The starting design was a helical, 80-residue minibinder that laid its second and third helices across the strands and neighbouring loops of a SpoVG family protein from the bacterial candidate phyla. Every structure and outcome described here was computed, and nothing rests on a binding measurement.

Target sequence: MISYISEIQIIPVKPKAGIIAFASFVLNKDLFLGSIAVVTRPTGGFRLLYPTHKSGTKNFSIYHPINKKCAQEIENVIIKKFEEVMTHDRYSCYDPS

Starting design: ESERERRQRREFNRLMREFYEEFQAEVEPDEESERMLRRFMGAMEREFEAFMRVGRRSDRSFRYFLAIQRTTFDLWMELQ

In silico complex, binder last:
């Protein structure tokens, strides 16, 4: 089964604690998934952190991919879109005001 | 645009105004912060339009969508 990923949105943030953006997308035209953090790796490149909820001393995943191939596909398309957005935003923000 | 869609748009706009007011209450105004807020708001609007293009736009689905928006804003605010 091949996942269909669409409507990718990237929300840049002021970099802090390795987080540089949030992302959202629609899976198979059925499921809106958001609050994904785009994080820098210490070795370079980027990875995704899926949203969690803290309850007491435990940290619970709100959702995450359970299929490695699907997880990699999501990461690839989100990172590609992130790079596109950052290139466009840098160009669009050329005004030194 | 149906009556449901108009109501959902009003609710979305209300949430965006809440985000703006919370931002103003928590973050010192400067050009960079306001620019980042405008970029955040633009992204939220694009997510709303994506929601309206796909899936079922039931009130239940819309409430879950708004909850995601709130979660994202709260996390984003912790980074400002």
């Amino acid at each position: 089964m091949i996942s269909y990923i669409s409507e990718i949105q990237i929300i840049p943030v002021k970099p802090k604690a390795g987080i540089i953006a949030f992302a959202s997308f629609v899976l198979n035209k059925d499921l809106f998934l958001g609050s994904i953090a785009v994080v820098t790796r210490p070795t370079g490149g980027f990875r995704l952190l899926y949203p969690t909820h803290k309850s007491g001393t435990k940290n619970f995943s709100i959702y995450h991919p359970i299929n490695k191939k699907c997880a990699q596909e999501i990461e690839n398309v989100i990172i590609k879109k992130f790079e596109e957005v950052m290139t466009h935003d840098r160009y669009s923000c050329y005004d030194p005001s | 645009e149906s009556e449901r869609e108009r109501r959902q748009r009003r609710e979305f706009n209300r949430l965006m105004r809440e985000f703006y007011e919370e931002f103003q209450a928590e973050v010192e105004p400067d050009e960079e912060s306001e620019r980042m807020l405008r970029r955040f708001m633009g992204a939220m609007e694009r997510e709303f339009e994506a929601f309206m293009r796909v899936g079922r736009r039931s009130d239940r689905s819309f409430r879950y969508f708004l909850a995601i928006q709130r979660t994202t804003f709260d996390l984003w605010m912790e980074l400002q």

On helix 2, binder Phe40, Ala43 and Met44 gathered around target Ile11, while Arg39, Arg46, Glu47 and Arg53 made polar contacts with target Asp89, Gln9, Ser24 and Glu7, respectively. On helix 3, binder Phe65 and Ile68 covered target Phe32, and Thr72, Leu75 and Leu79 covered target Phe22. Each step made a substitution in the best design so far, called the parent.

The first step, Phe40→Trp, was expected to give a weaker binder. Phenylalanine had rested against target Ile11, and with tryptophan the binder could not be placed reliably. The larger indole ring may have needed more room than this site offered.

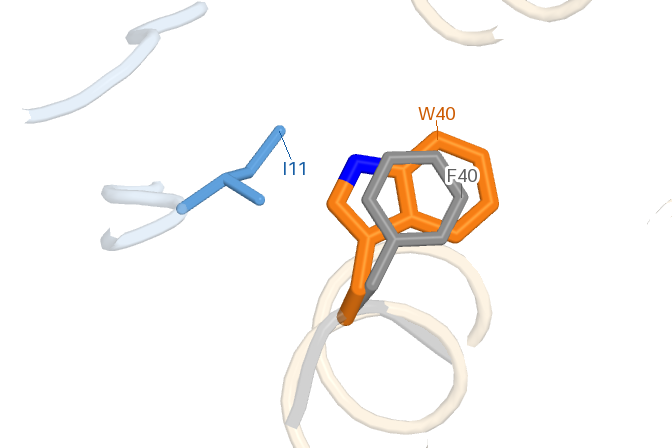
Phe40→Trp overlaid on the parent's pose, with the old side chain gray, the new one orange and target Ile11 blue. The close-ups each come from a single predicted structure, whose polar contacts are dashed; a bond that most other predictions lack is treated as absent in the text.

Ala43→Val left predicted binding about the same, and the parent was retained. Valine kept alanine's contact with target Ile11 and also reached Gln9. However, binder Met44 no longer packed against target Ile11, nor Glu47 against target Ser24, so the gain and losses may have cancelled.

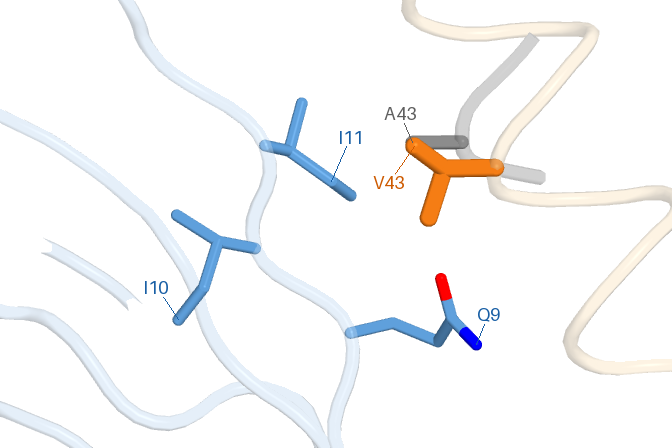
Ala43→Val beside target Gln9, Ile10 and Ile11.

With Ala50→Leu, a weaker binder was expected. Alanine had sat against target Glu7, whereas the variant had no dependable bound arrangement. A bulky hydrophobic group could plausibly crowd that glutamate, which also paired with binder Arg53.

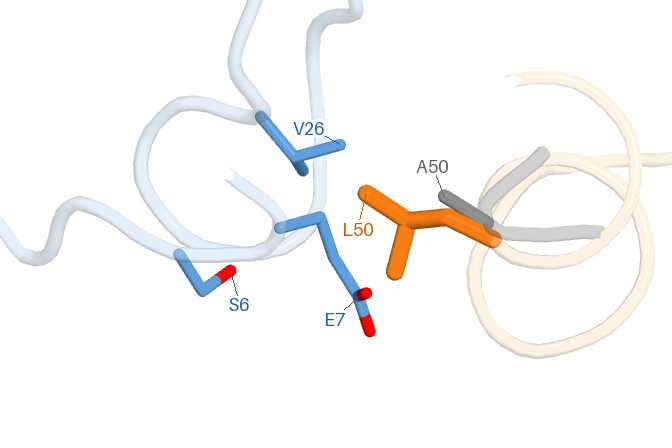
Ala50→Leu overlaid on the parent's pose, near target Ser6, Glu7 and Val26.

Ala43→Ser was expected to bind much like the parent and was not adopted. Serine touched target Ile11 just as alanine had. Together with the valine result, this suggested that the position tolerated small side chains, polar or not.

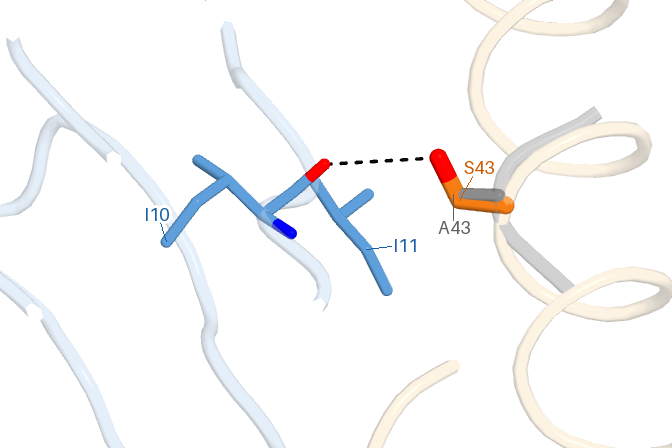
Ala43→Ser beside target Ile10 and Ile11.

The Gln69→Lys variant was expected to be a weaker binder. This helix 3 glutamine had only grazed target Phe32, and the variant's placement was uncertain. A charge near an aromatic patch might be costly to bury, but so faint a contact did not explain the result.

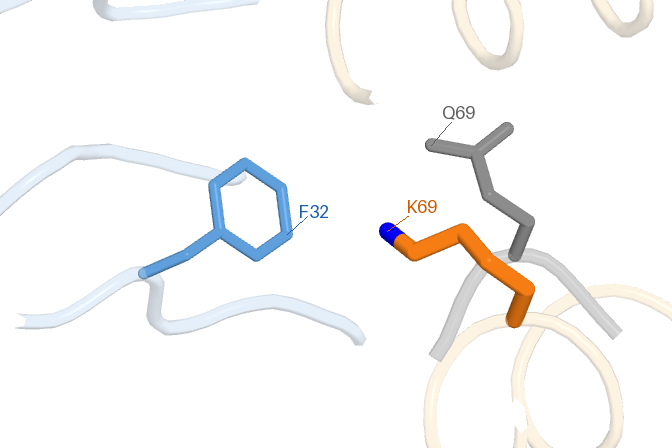
Gln69→Lys near target Phe32.

Arg46→Phe was also expected to make the binder weaker. Arginine had both lain against target Gln9 and hydrogen-bonded to it, and no trustworthy pose emerged with phenylalanine. Its ring cannot supply that hydrogen bond, which probably made it a poor partner for the amide.

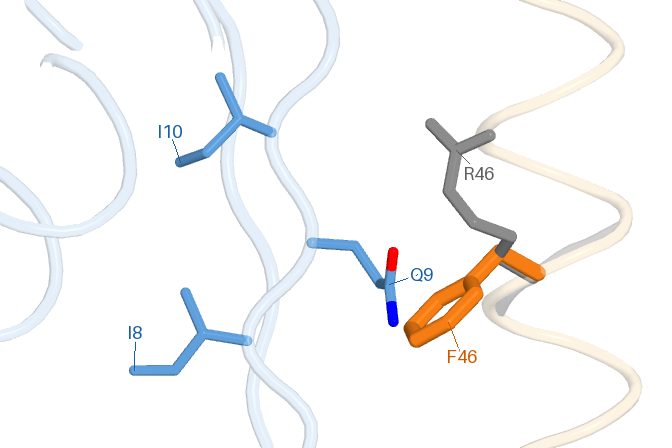
Arg46→Phe overlaid on the parent's pose, near target Ile8, Gln9 and Ile10.

For Arg53→His, the expectation was a weaker binder. Near the end of helix 2, arginine had formed a salt bridge with target Glu7; the variant's binding geometry was unresolved. Histidine is shorter and mostly uncharged at neutral pH, so it was unlikely to replace that pairing.

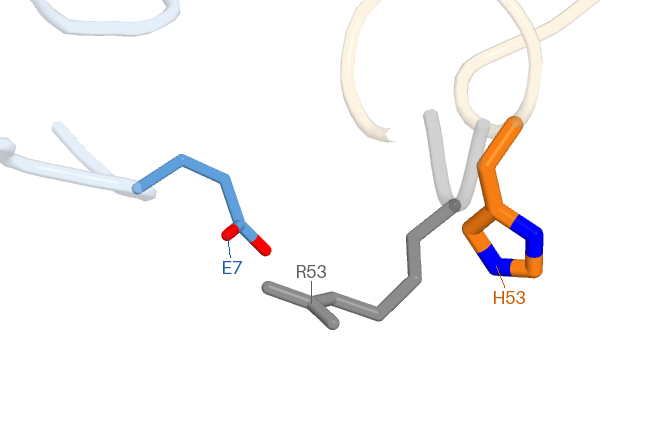
Arg53→His near target Glu7.

Val54→Leu was expected to yield a stronger binder, and this variant became the parent. In the loop after helix 2, valine had leaned on target Val26, whereas leucine met target Lys29. Its extra reach probably helped, since the hydrocarbon stem of a lysine offers a useful packing surface.

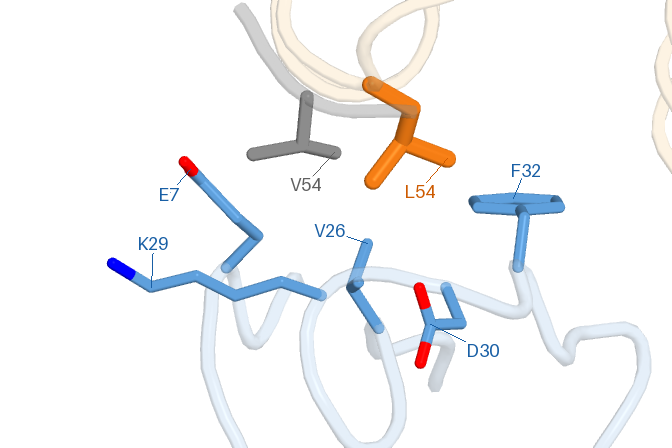
Val54→Leu among target Glu7, Val26, Lys29, Asp30 and Phe32.

On the parent carrying Leu54, Arg53→Gln was expected to give a much weaker binder. The variant could not be positioned with confidence. Glutamine can donate hydrogen bonds but has no charge to continue the salt bridge with target Glu7, suggesting that polarity alone was insufficient.

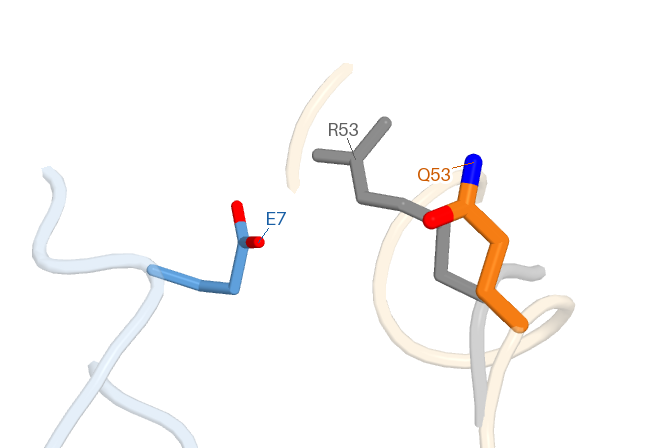
Arg53→Gln near target Glu7.

A weaker binder was expected from Phe40→Leu. Leucine still touched target Ile11, but binder Met44 lost its contact with that residue, and Thr72 lost its contact with target Phe22. With both larger and smaller replacements faring worse, phenylalanine's size and shape seemed to help seat the helices.

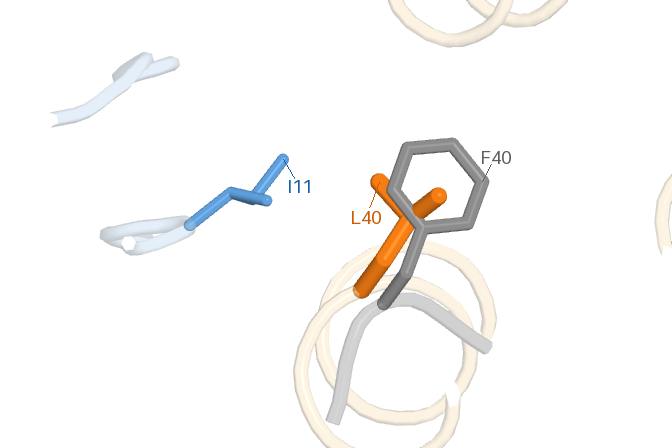
Phe40→Leu beside target Ile11.

Thr71→Leu was expected to produce a stronger binder and was carried forward alongside Leu54. On helix 3, threonine had scarcely reached target Ser35, while leucine packed against it. The longer nonpolar side chain likely filled spare space beside this target loop.

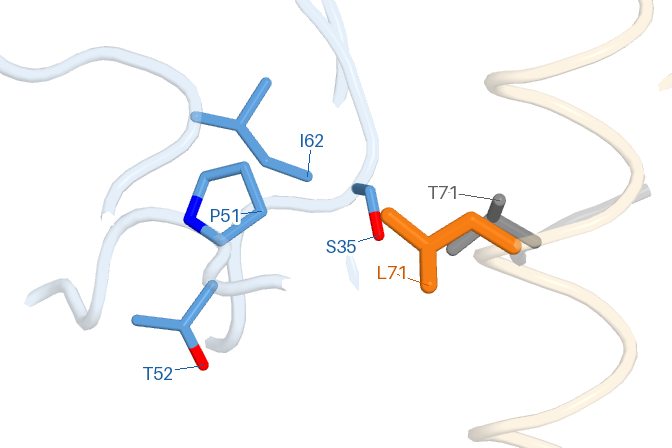
Thr71→Leu near target Ser35, Pro51, Thr52 and Ile62.

With Ile68→Tyr, the design was expected to be a far weaker binder. Tyrosine preserved isoleucine's contacts with target Phe32 and Gly34 and added Ser35, while binder Glu47 stopped packing against target Ser24. Glycine lets a helix approach closely, so a large ring there may have strained the fit despite touching more of the target.

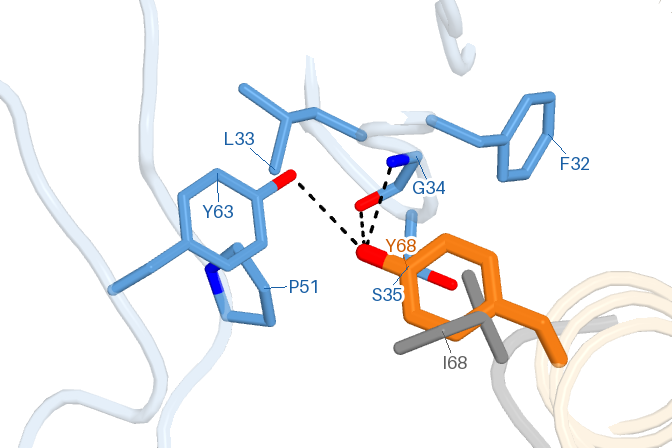
Ile68→Tyr near target Phe32, Gly34, Ser35, Pro51 and Tyr63.

Arg39→Gln made no appreciable difference to expected binding, so the parent stayed. Arginine had contacted target Pro12 and Arg90 and formed a salt bridge with Asp89; glutamine merely brushed Pro12. Packing of binder Met44 on target Ile11 and Glu47 on target Ser24 also disappeared. This salt bridge apparently contributed little, as often happens when water competes for the charges.

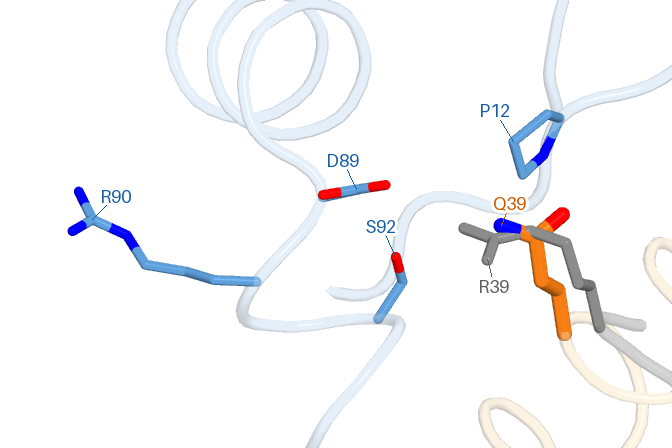
Arg39→Gln near target Pro12, Asp89, Arg90 and Ser92.

Arg53→His, now tried on the parent with Leu54 and Leu71, was expected to give a much weaker binder. Histidine made no persistent contact with the target, where arginine had paired with Glu7. The added leucines evidently could not compensate for losing that interaction.

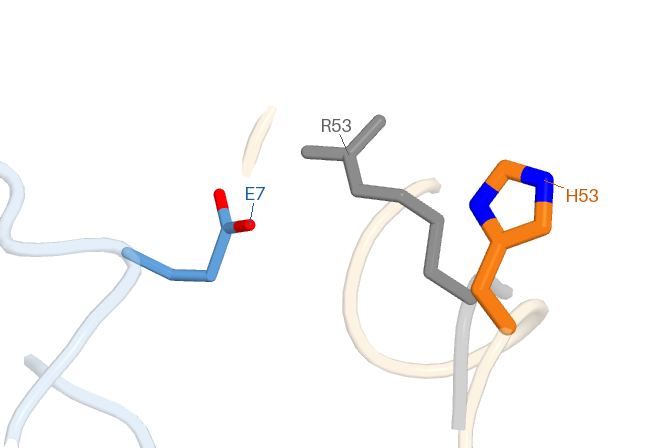
Arg53→His in the later parent, near target Glu7.

Gly55→Arg was expected to make a much stronger binder and joined both leucines in the new parent. The loop glycine had made no lasting target contact. Arginine packed against target Lys29, formed a backbone-to-backbone hydrogen bond with it, and made a salt bridge with target Asp30, which binder Leu54 now touched too. Anchoring the loop seemed to outweigh the losses elsewhere: binder Ser33's hydrogen bond to target Lys14, and the packing of Met44 on target Ile11 and Glu47 on target Gln9. Replacing a flexible glycine may also have steadied the backbone.

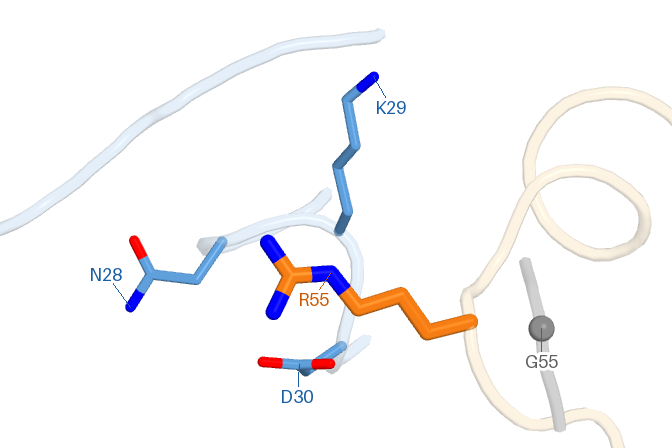
Gly55→Arg beside target Asn28, Lys29 and Asp30.

Ile68→Leu was expected to be a comparable binder and was not kept. Leucine maintained the contacts with target Phe32 and Gly34, though not the one that isoleucine made with Ser35 in this parent. An aliphatic side chain of equal size appeared acceptable where tyrosine had not been.

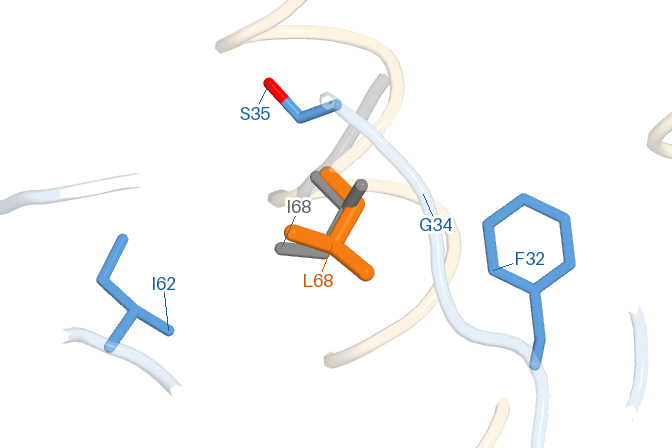
Ile68→Leu near target Phe32, Gly34, Ser35 and Ile62.

The best design overall carried Val54→Leu/Gly55→Arg/Thr71→Leu. It was expected to be a much stronger binder than the starting design, and its interface was modelled with confidence.

Final design: ESERERRQRREFNRLMREFYEEFQAEVEPDEESERMLRRFMGAMEREFEAFMRLRRRSDRSFRYFLAIQRLTFDLWMELQ

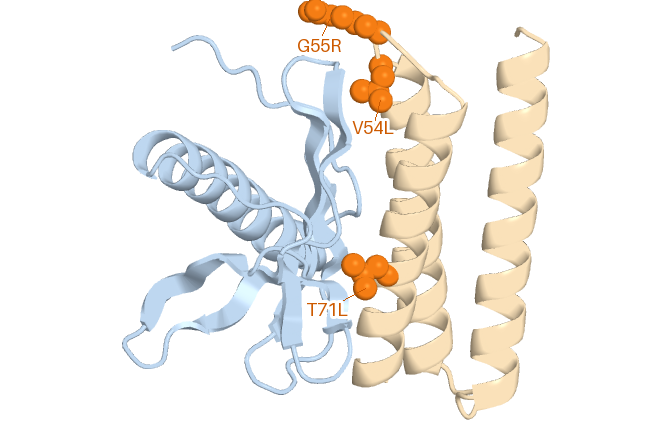
The final complex, with the target pale blue, the binder pale orange and the side chains from Val54→Leu/Gly55→Arg/Thr71→Leu as orange spheres.

For this target, the predictions favored closely fitted hydrophobic packing supported by well-placed polar groups. On helix 2, that meant phenylalanine at binder position 40 against target Ile11, a small residue at 43 and alanine at 50. On helix 3, it meant isoleucine or leucine at 68 over target Phe32 and Gly34, and leucine at 71 against target Ser35. Binder Glu47 and Phe65 on target Phe32, and Thr72, Leu75, Trp76 and Leu79 on target Phe22, also lined the final interface but were never varied.

The favored polar anchors were binder Arg46 with target Gln9, Arg53 with target Glu7, and Arg55 with target Lys29 and Asp30, with Leu54 packing alongside. The charge at binder position 39 appeared dispensable. The predictions argued against extra bulk at binder positions 40, 50 and 68, a smaller side chain at 40, phenylalanine at 46, lysine at 69, and shorter, uncharged replacements for Arg53.